Editing a minibinder for a Bacillus ABC system component

The target was the three component ABC system middle component from an unclassified Bacillus, possibly just one domain of it.

Target sequence: MSIKHIENLSLNPFFCSHILHHFLSGCNSKNAHISVMYLVLPFVFYQDTRTILVKANKKSDIYSVFFDKKENRVSLVGMQERIEFFWEYTNQSLIVGHNEEKFFVDKKITAINVVDYKQMKNIQIREYFRAAHYLGIILSKYDFKDVFIKLGVTIV

Starting binder: MIRFKSSGKKSMDSLLIDIFNNFNVESIKTEVSETDDTLSITLYITAYDEDGEEYEFVFDRTFKK

The two are predicted to dock like this:
Amino acid sequence: MSIKHIENLSLNPFFCSHILHHFLSGCNSKNAHISVMYLVLPFVFYQDTRTILVKANKKSDIYSVFFDKKENRVSLVGMQERIEFFWEYTNQSLIVGHNEEKFFVDKKITAINVVDYKQMKNIQIREYFRAAHYLGIILSKYDFKDVFIKLGVTIV
Amino acid sequence: MIRFKSSGKKSMDSLLIDIFNNFNVESIKTEVSETDDTLSITLYITAYDEDGEEYEFVFDRTFKK
């Protein structure tokens, strides 16, 4: 079975830059504060949070999706460690995405164009892009500092 | 084994997506080399088509930081 291999195949800066691009495409204003970008890979690459995100819809918010149900709150355990694990992958993906003109990197990261996860034919890869898209919808509804406080995480 | 290399200015992203859409990807090896000024990344992708023929795709890009 190659499902495990798909996850390993996705962890490179080129593929991760696509994940960041789909996240921004889901954001309301098609941008996010640079600190928020460090949440994206931890939420998308962890199966439990990814599975929750692919079931979300446009009305979803972070509280209803992750905090109202006890089983979903458990998926947030270890988030700080995941942020630290993916830190350099996020840095490299930002460099790649900026240079390939997916988005502009400044204090805010702004999408240059919008991408649609439904165009991805590979179902397993599409789930990663869909999860990123809905994470963008969910997180852009709130001030990012409030999100960090609620999640109990620190972005340095 | 059939080998393809791409190190030009053509978007790496469209090529990588096409490979995932049209091939059964077996493995990707990623090499990263970073200096103060540059980030260089090479992907070595092993994949198979629907007839079972083995392909090796190599993508090499260098970016300014």

Every structure and binding outcome here was computed, and none was measured.

The first round made D13S and I17L in the binder's helix. Asp13 had met the target's His18 and formed a salt bridge with Lys102, but sat near the like charge of Glu100. Ile17 had rested on target His18, Met120 and Phe129. Predicted binding improved greatly, and this design became the incumbent, the best so far. Leu17 kept the same partners, while Ser13 hydrogen-bonded to both Glu100 and Lys102 and touched Phe14. Relief of charge repulsion is a plausible reason, though the edits were not separated.

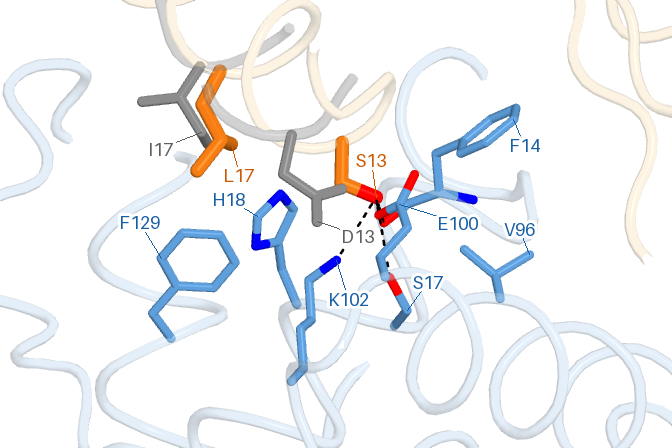
D13S and I17L near target Phe14, His18, Glu100, Lys102 and Phe129, with old side chains gray, new ones orange and target residues blue. Each close-up shows one of several predicted models, with close polar atoms joined by dashes; the description keeps to bonds found in a majority of the models.

Round two paired N21S with E34D. The helix's Asn21 had hydrogen-bonded to the target backbone at Lys121 and Asn122, and Glu34, on the second strand, lay near target Glu88. Predicted binding was essentially unchanged, so the incumbent stayed. Ser21 made no lasting contact, and Asp34 gained a hydrogen bond to target Gln92 while remaining near Glu88. Losses and gains may have cancelled.

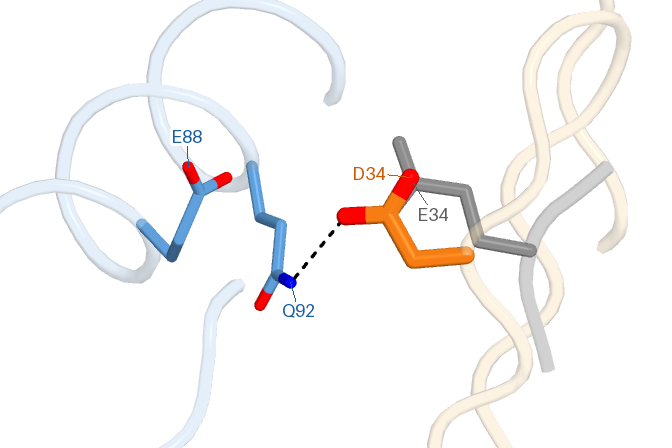
E34D beside target Glu88 and Gln92.

Round three tried S14D and N21D. The binder's Ser14 had only grazed target His18, while Asn21 held those backbone bonds. The calculation favored the pair, and both were kept. Yet Asp14 merely brushed His18, and Asp21 only skimmed target Met120, Lys121 and Asn122, so the contacts do not explain the gain.

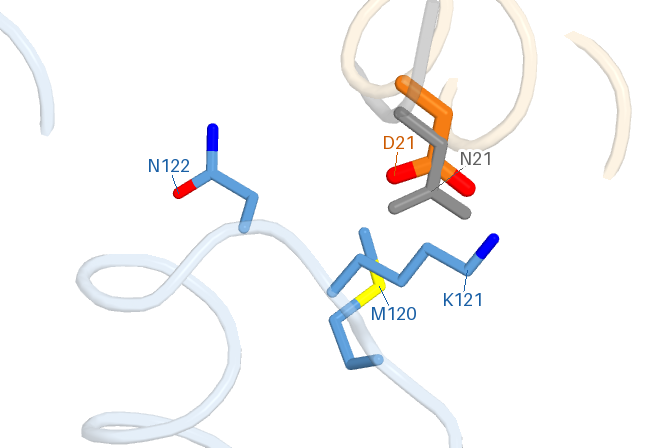
N21D beside target Met120, Lys121 and Asn122.

Next came S11P, L16E, E26F and E34R. Ser11, in a binder loop, had touched target Glu100, and the helix's Leu16 lay on target Phe15. Glu26 had brushed target Leu9, and Glu34 was near Glu88. The variant was far less likely to bind, by the model, and was dropped. No reliable placement emerged. A charge against an aromatic ring at position 16 is one suspect among the four edits.

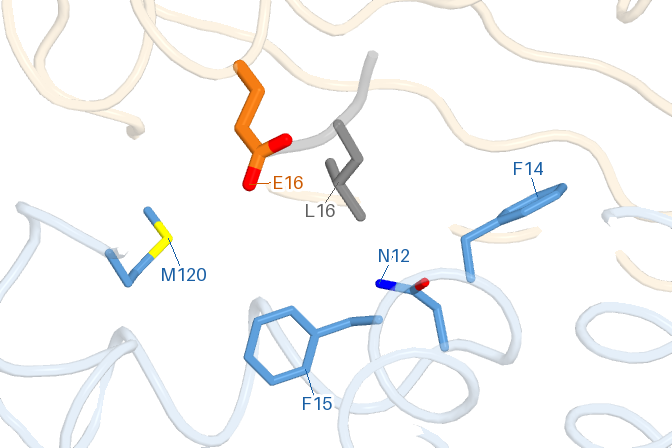
L16E, laid onto the earlier design's pose, near target Asn12, Phe14, Phe15 and Met120.

Round five made F20E alone, replacing a helix residue that had nestled against target Ile6, Leu9 and Ile125. The modelled interface deteriorated, and Phe20 stayed. Glu20 retained only Ile125. This greasy patch probably wants a broad ring and offers a carboxylate nothing to pair with.

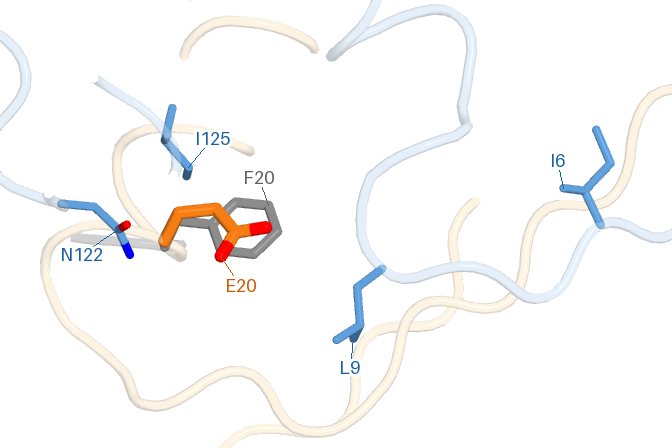
F20E among target Ile6, Leu9, Asn122 and Ile125.

Round six combined S13L, D21G, R61K and K65R. Ser13 had hydrogen-bonded to target His18, Glu100 and Lys102, and Asp21 had skimmed the target's Lys121 loop. Arg61 had grazed target Phe14, and the terminal Lys65 leaned on target Ile95. Predicted binding fell sharply, and the set was discarded. The model could not place the binder with confidence. Leucine cannot make serine's side-chain hydrogen bonds, and glycine can loosen a helix, so either may have contributed.

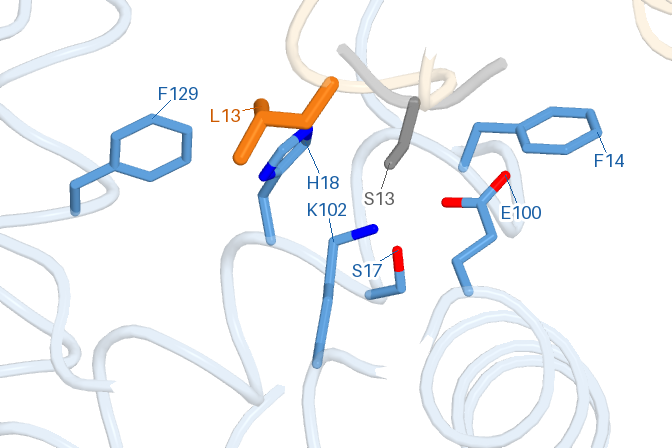
S13L, laid onto the earlier design's pose, near target Phe14, His18, Glu100 and Lys102.

Round seven made F59L on the fourth strand, where Phe59 had no persistent contact with the target. The modelled interface improved, giving a new incumbent. Leu59 itself only brushed target Phe14, but elsewhere Ser11 gained a hydrogen bond to target Glu100, Asp21 settled on Lys121, and Glu26 bonded through its backbone to His5. The smaller side chain may have let the binder seat itself better.

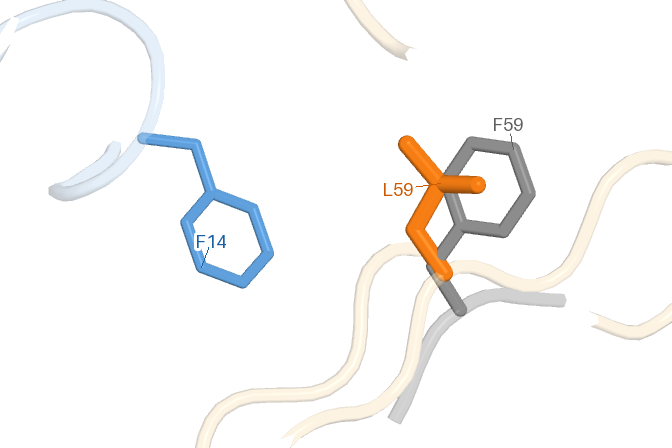
F59L beside target Phe14.

D14E and L43K followed. Asp14 had lightly touched target His18, and Leu43, on the third strand, had pressed against target Asn12 and Phe14. The calculation strongly disfavored the pair, and neither was kept. There was no trustworthy pose to inspect, but burying a lysine's charge beside Phe14 seems the likelier cost.

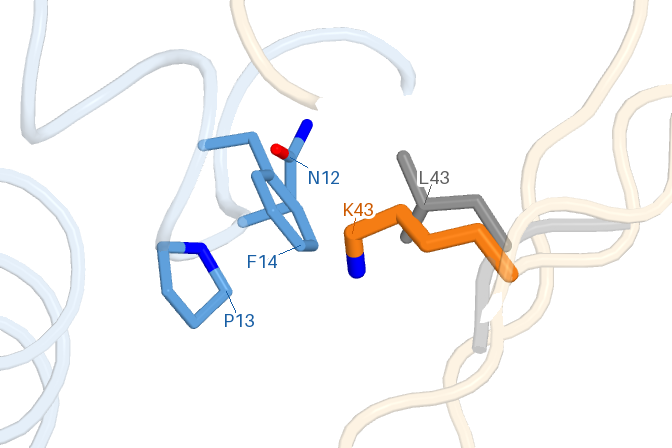
L43K near target Asn12, Pro13 and Phe14.

Round nine brought S13D, L16Q, V25I and E26Q. Ser13 had linked target Glu100 and Lys102, and Leu16 had covered Phe14 and Phe15. On the second strand, Val25 had touched target Leu9 and Glu26 had bonded to His5. Predicted binding was much reduced, and the incumbent stood. Asp13 regained the salt bridge along with the repulsion from Glu100. Gln16 left the rings to hydrogen-bond with target Asn12, and Ile25 and Gln26 lost steady contact. The new polar bonds apparently could not repay these losses.

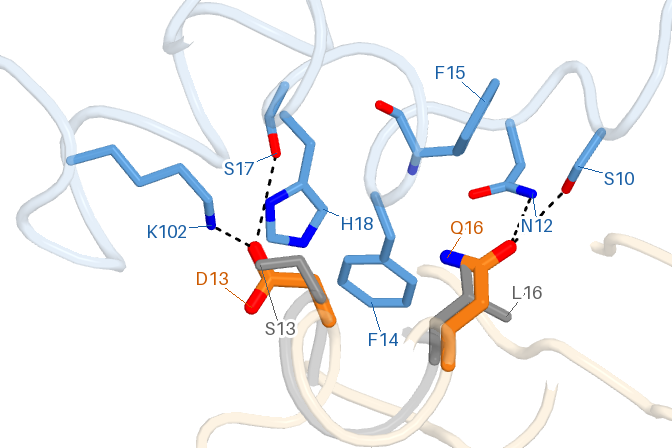
S13D and L16Q near target Asn12, Phe14, Phe15, Ser17, His18 and Lys102.

Round ten tried L43F and K65L, where Leu43 had met target Asn12 and Phe14, and Lys65 had met Ile95. By the model, binding became far less likely, and both edits were set aside. No dependable complex was found. Phenylalanine may be too bulky at position 43, although the other edit clouds that reading.

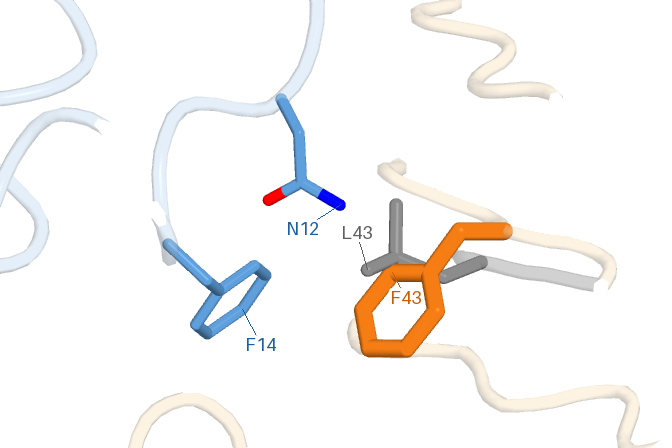
L43F beside target Asn12 and Phe14.

Round eleven made L16V and I28V. Leu16 had lain across target Phe14 and Phe15, and Ile28, on the second strand, against target Leu9. The pair was disfavored by the calculation and dropped. Both valines kept the same partners, so the contact pattern gives no explanation. Shorter side chains may fill the space less snugly, and valine suits a helix less well than leucine.

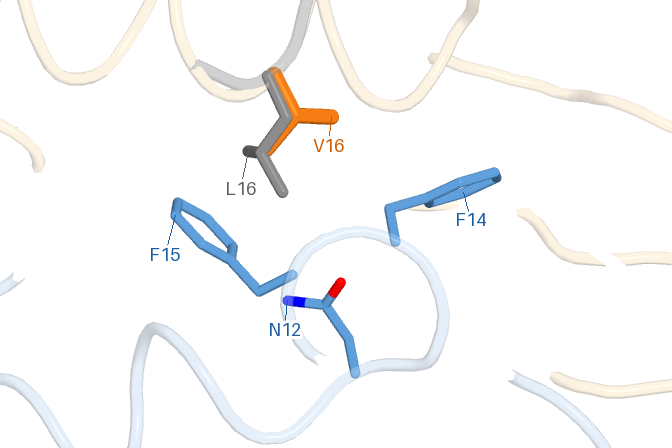
L16V near target Asn12, Phe14 and Phe15.

Then came M12I and L16T. The helix's Met12 had touched target Phe14 and bonded through its backbone to Glu100, while Leu16 covered Phe14 and Phe15. The modelled interface deteriorated badly, leaving the incumbent in place. Ile12 preserved its contacts, but Thr16 lost Phe15 and scarcely reached Phe14. That suggests position 16 needs both reach and nonpolar character.

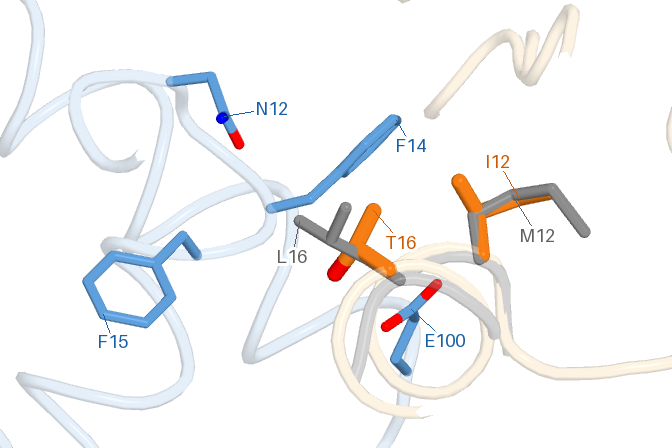
M12I and L16T near target Asn12, Phe14, Phe15 and Glu100.

Round thirteen made L39A and F63L. Leu39, on the third strand, had contacted target Gln92 and Ile95. Phe63, on the fourth, had spanned target Phe14, Val96, Asn99 and Glu100. Predicted binding was reduced, and the edits were not retained. Ala39 held only Ile95, while Leu63 picked up Ile95 but let go of Phe14 and Glu100. The smaller residues probably covered this target helix less fully.

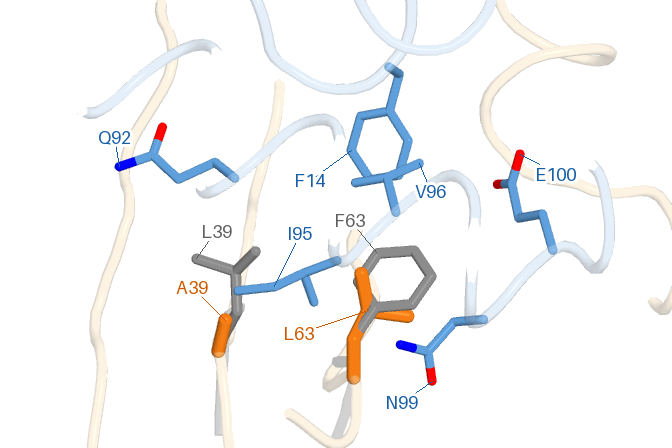
F63L and L39A near target Phe14, Gln92, Ile95, Val96, Asn99 and Glu100.

Round fourteen combined M12Y, V25F, E34I and F63Y. Met12 and Phe63 had both touched target Phe14 and Glu100, Val25 had met Leu9, and Glu34 lay near Glu88. The calculation went heavily against this set, and it was abandoned. Tyr12 and Phe25 kept their partners, Ile34 grazed target Gln92, and Tyr63 added a hydrogen bond to Glu100. However, the binder's Leu17, Phe20 and Glu26 lost their respective contacts with target Phe15, Leu9 and His5. Perhaps the added bulk shifted the binder.

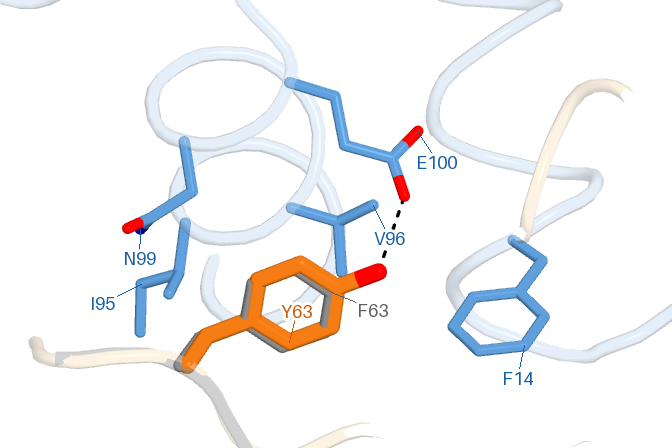
F63Y near target Phe14, Ile95, Val96, Asn99 and Glu100.

Round fifteen tried M12W and L43Q, replacing two residues that had rested on target Phe14. Binding was much less likely by the model, so neither was carried forward. Both newcomers still touched Phe14, and Gln43 hydrogen-bonded to target Asn12. The contacts show no obvious loss, though crowding at position 12 or polarity at 43 could be responsible.

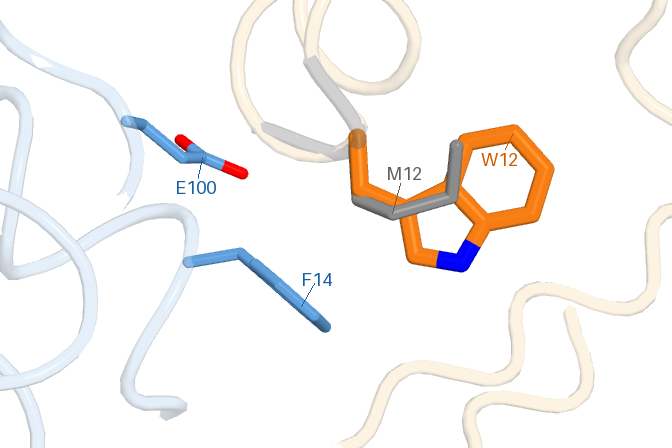
M12W beside target Phe14 and Glu100.

Round sixteen made K64V and K65I at the binder's tail. Lys64 had bonded through its backbone to target Asn99, and Lys65 had leaned on Ile95. The modelled interface worsened, and the lysines stayed. Ile65 still met Ile95, but Val64 hardly touched Asn99, and Phe63 slipped from target Glu100. The branched residues may have repositioned the tail.

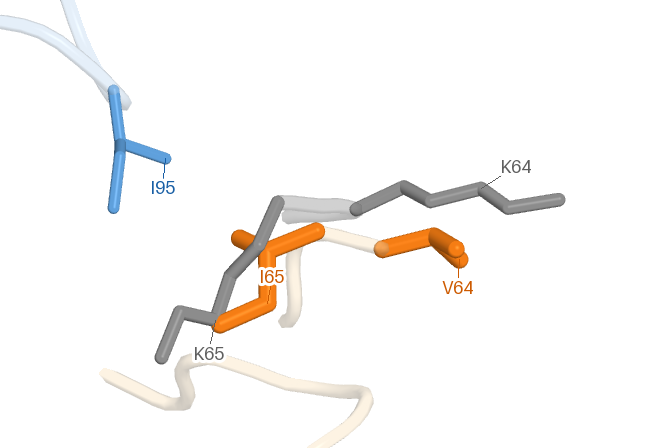
K64V and K65I near target Ile95.

Round seventeen made M12P, F20Y, S33E and F63Y. Met12 and Phe63 had contacted target Phe14 and Glu100, Phe20 had lain on Leu9 and Ile125, and Ser33, on the second strand, had no stable partner. Predicted binding improved, and all four edits entered the incumbent. Pro12 kept Phe14 but lost the backbone bond to Glu100. Tyr20 stayed on Ile125 and hydrogen-bonded to Leu9's backbone, Glu33 touched target Ile3, and Tyr63 bonded to Glu100. The binder's Thr30 also paired backbones with target Ile6. Tighter strand pairing may have helped, but no edit can take sole credit, and F63Y had also appeared in round fourteen's disfavored set.

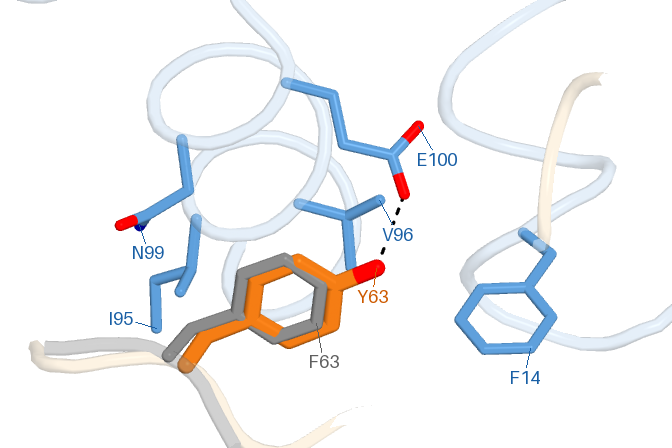
F63Y among target Phe14, Ile95, Val96, Asn99 and Glu100.

That design was the best overall, with a confidently modelled interface and far better predicted binding than the start. It carried M12P, D13S, S14D, I17L, F20Y, N21D, S33E, F59L and F63Y.

Final binder: MIRFKSSGKKSPSDLLLDIYDNFNVESIKTEVEETDDTLSITLYITAYDEDGEEYEFVLDRTYKK

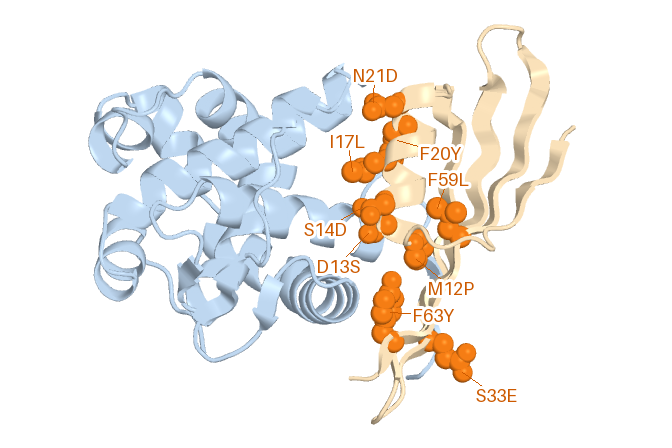
The final complex, with the target pale blue, the binder pale orange and side chains that differ from the start as orange spheres.

So what does this target want? The predictions favor nonpolar cover around its Phe14 and Phe15, supplied by the binder's Pro12, Leu16, Ile41 and Leu43, with Leu59 preferred over phenylalanine nearby. They favor a small, neutral hydrogen-bonder at binder position 13, between target Glu100 and Lys102, and leucine at 17 against His18, Met120 and Phe129. Aromatic rings suit binder position 20, on target Ile125, and position 63, along Ile95 to Glu100, with Leu39 covering Gln92 and Ile95. In the final model, the binder's Thr30, Val32 and Glu34 also paired backbones with target Ile6, Lys4 and Ser2.

The calculations argue against glutamate at binder position 20. More tentatively, since those edits came in groups, they discourage shorter or polar residues at 16, aspartate or leucine at 13, large rings at 12, polar or bulkier residues at 43, shrinking 39 and 63, and replacing the terminal lysines with branched nonpolar residues.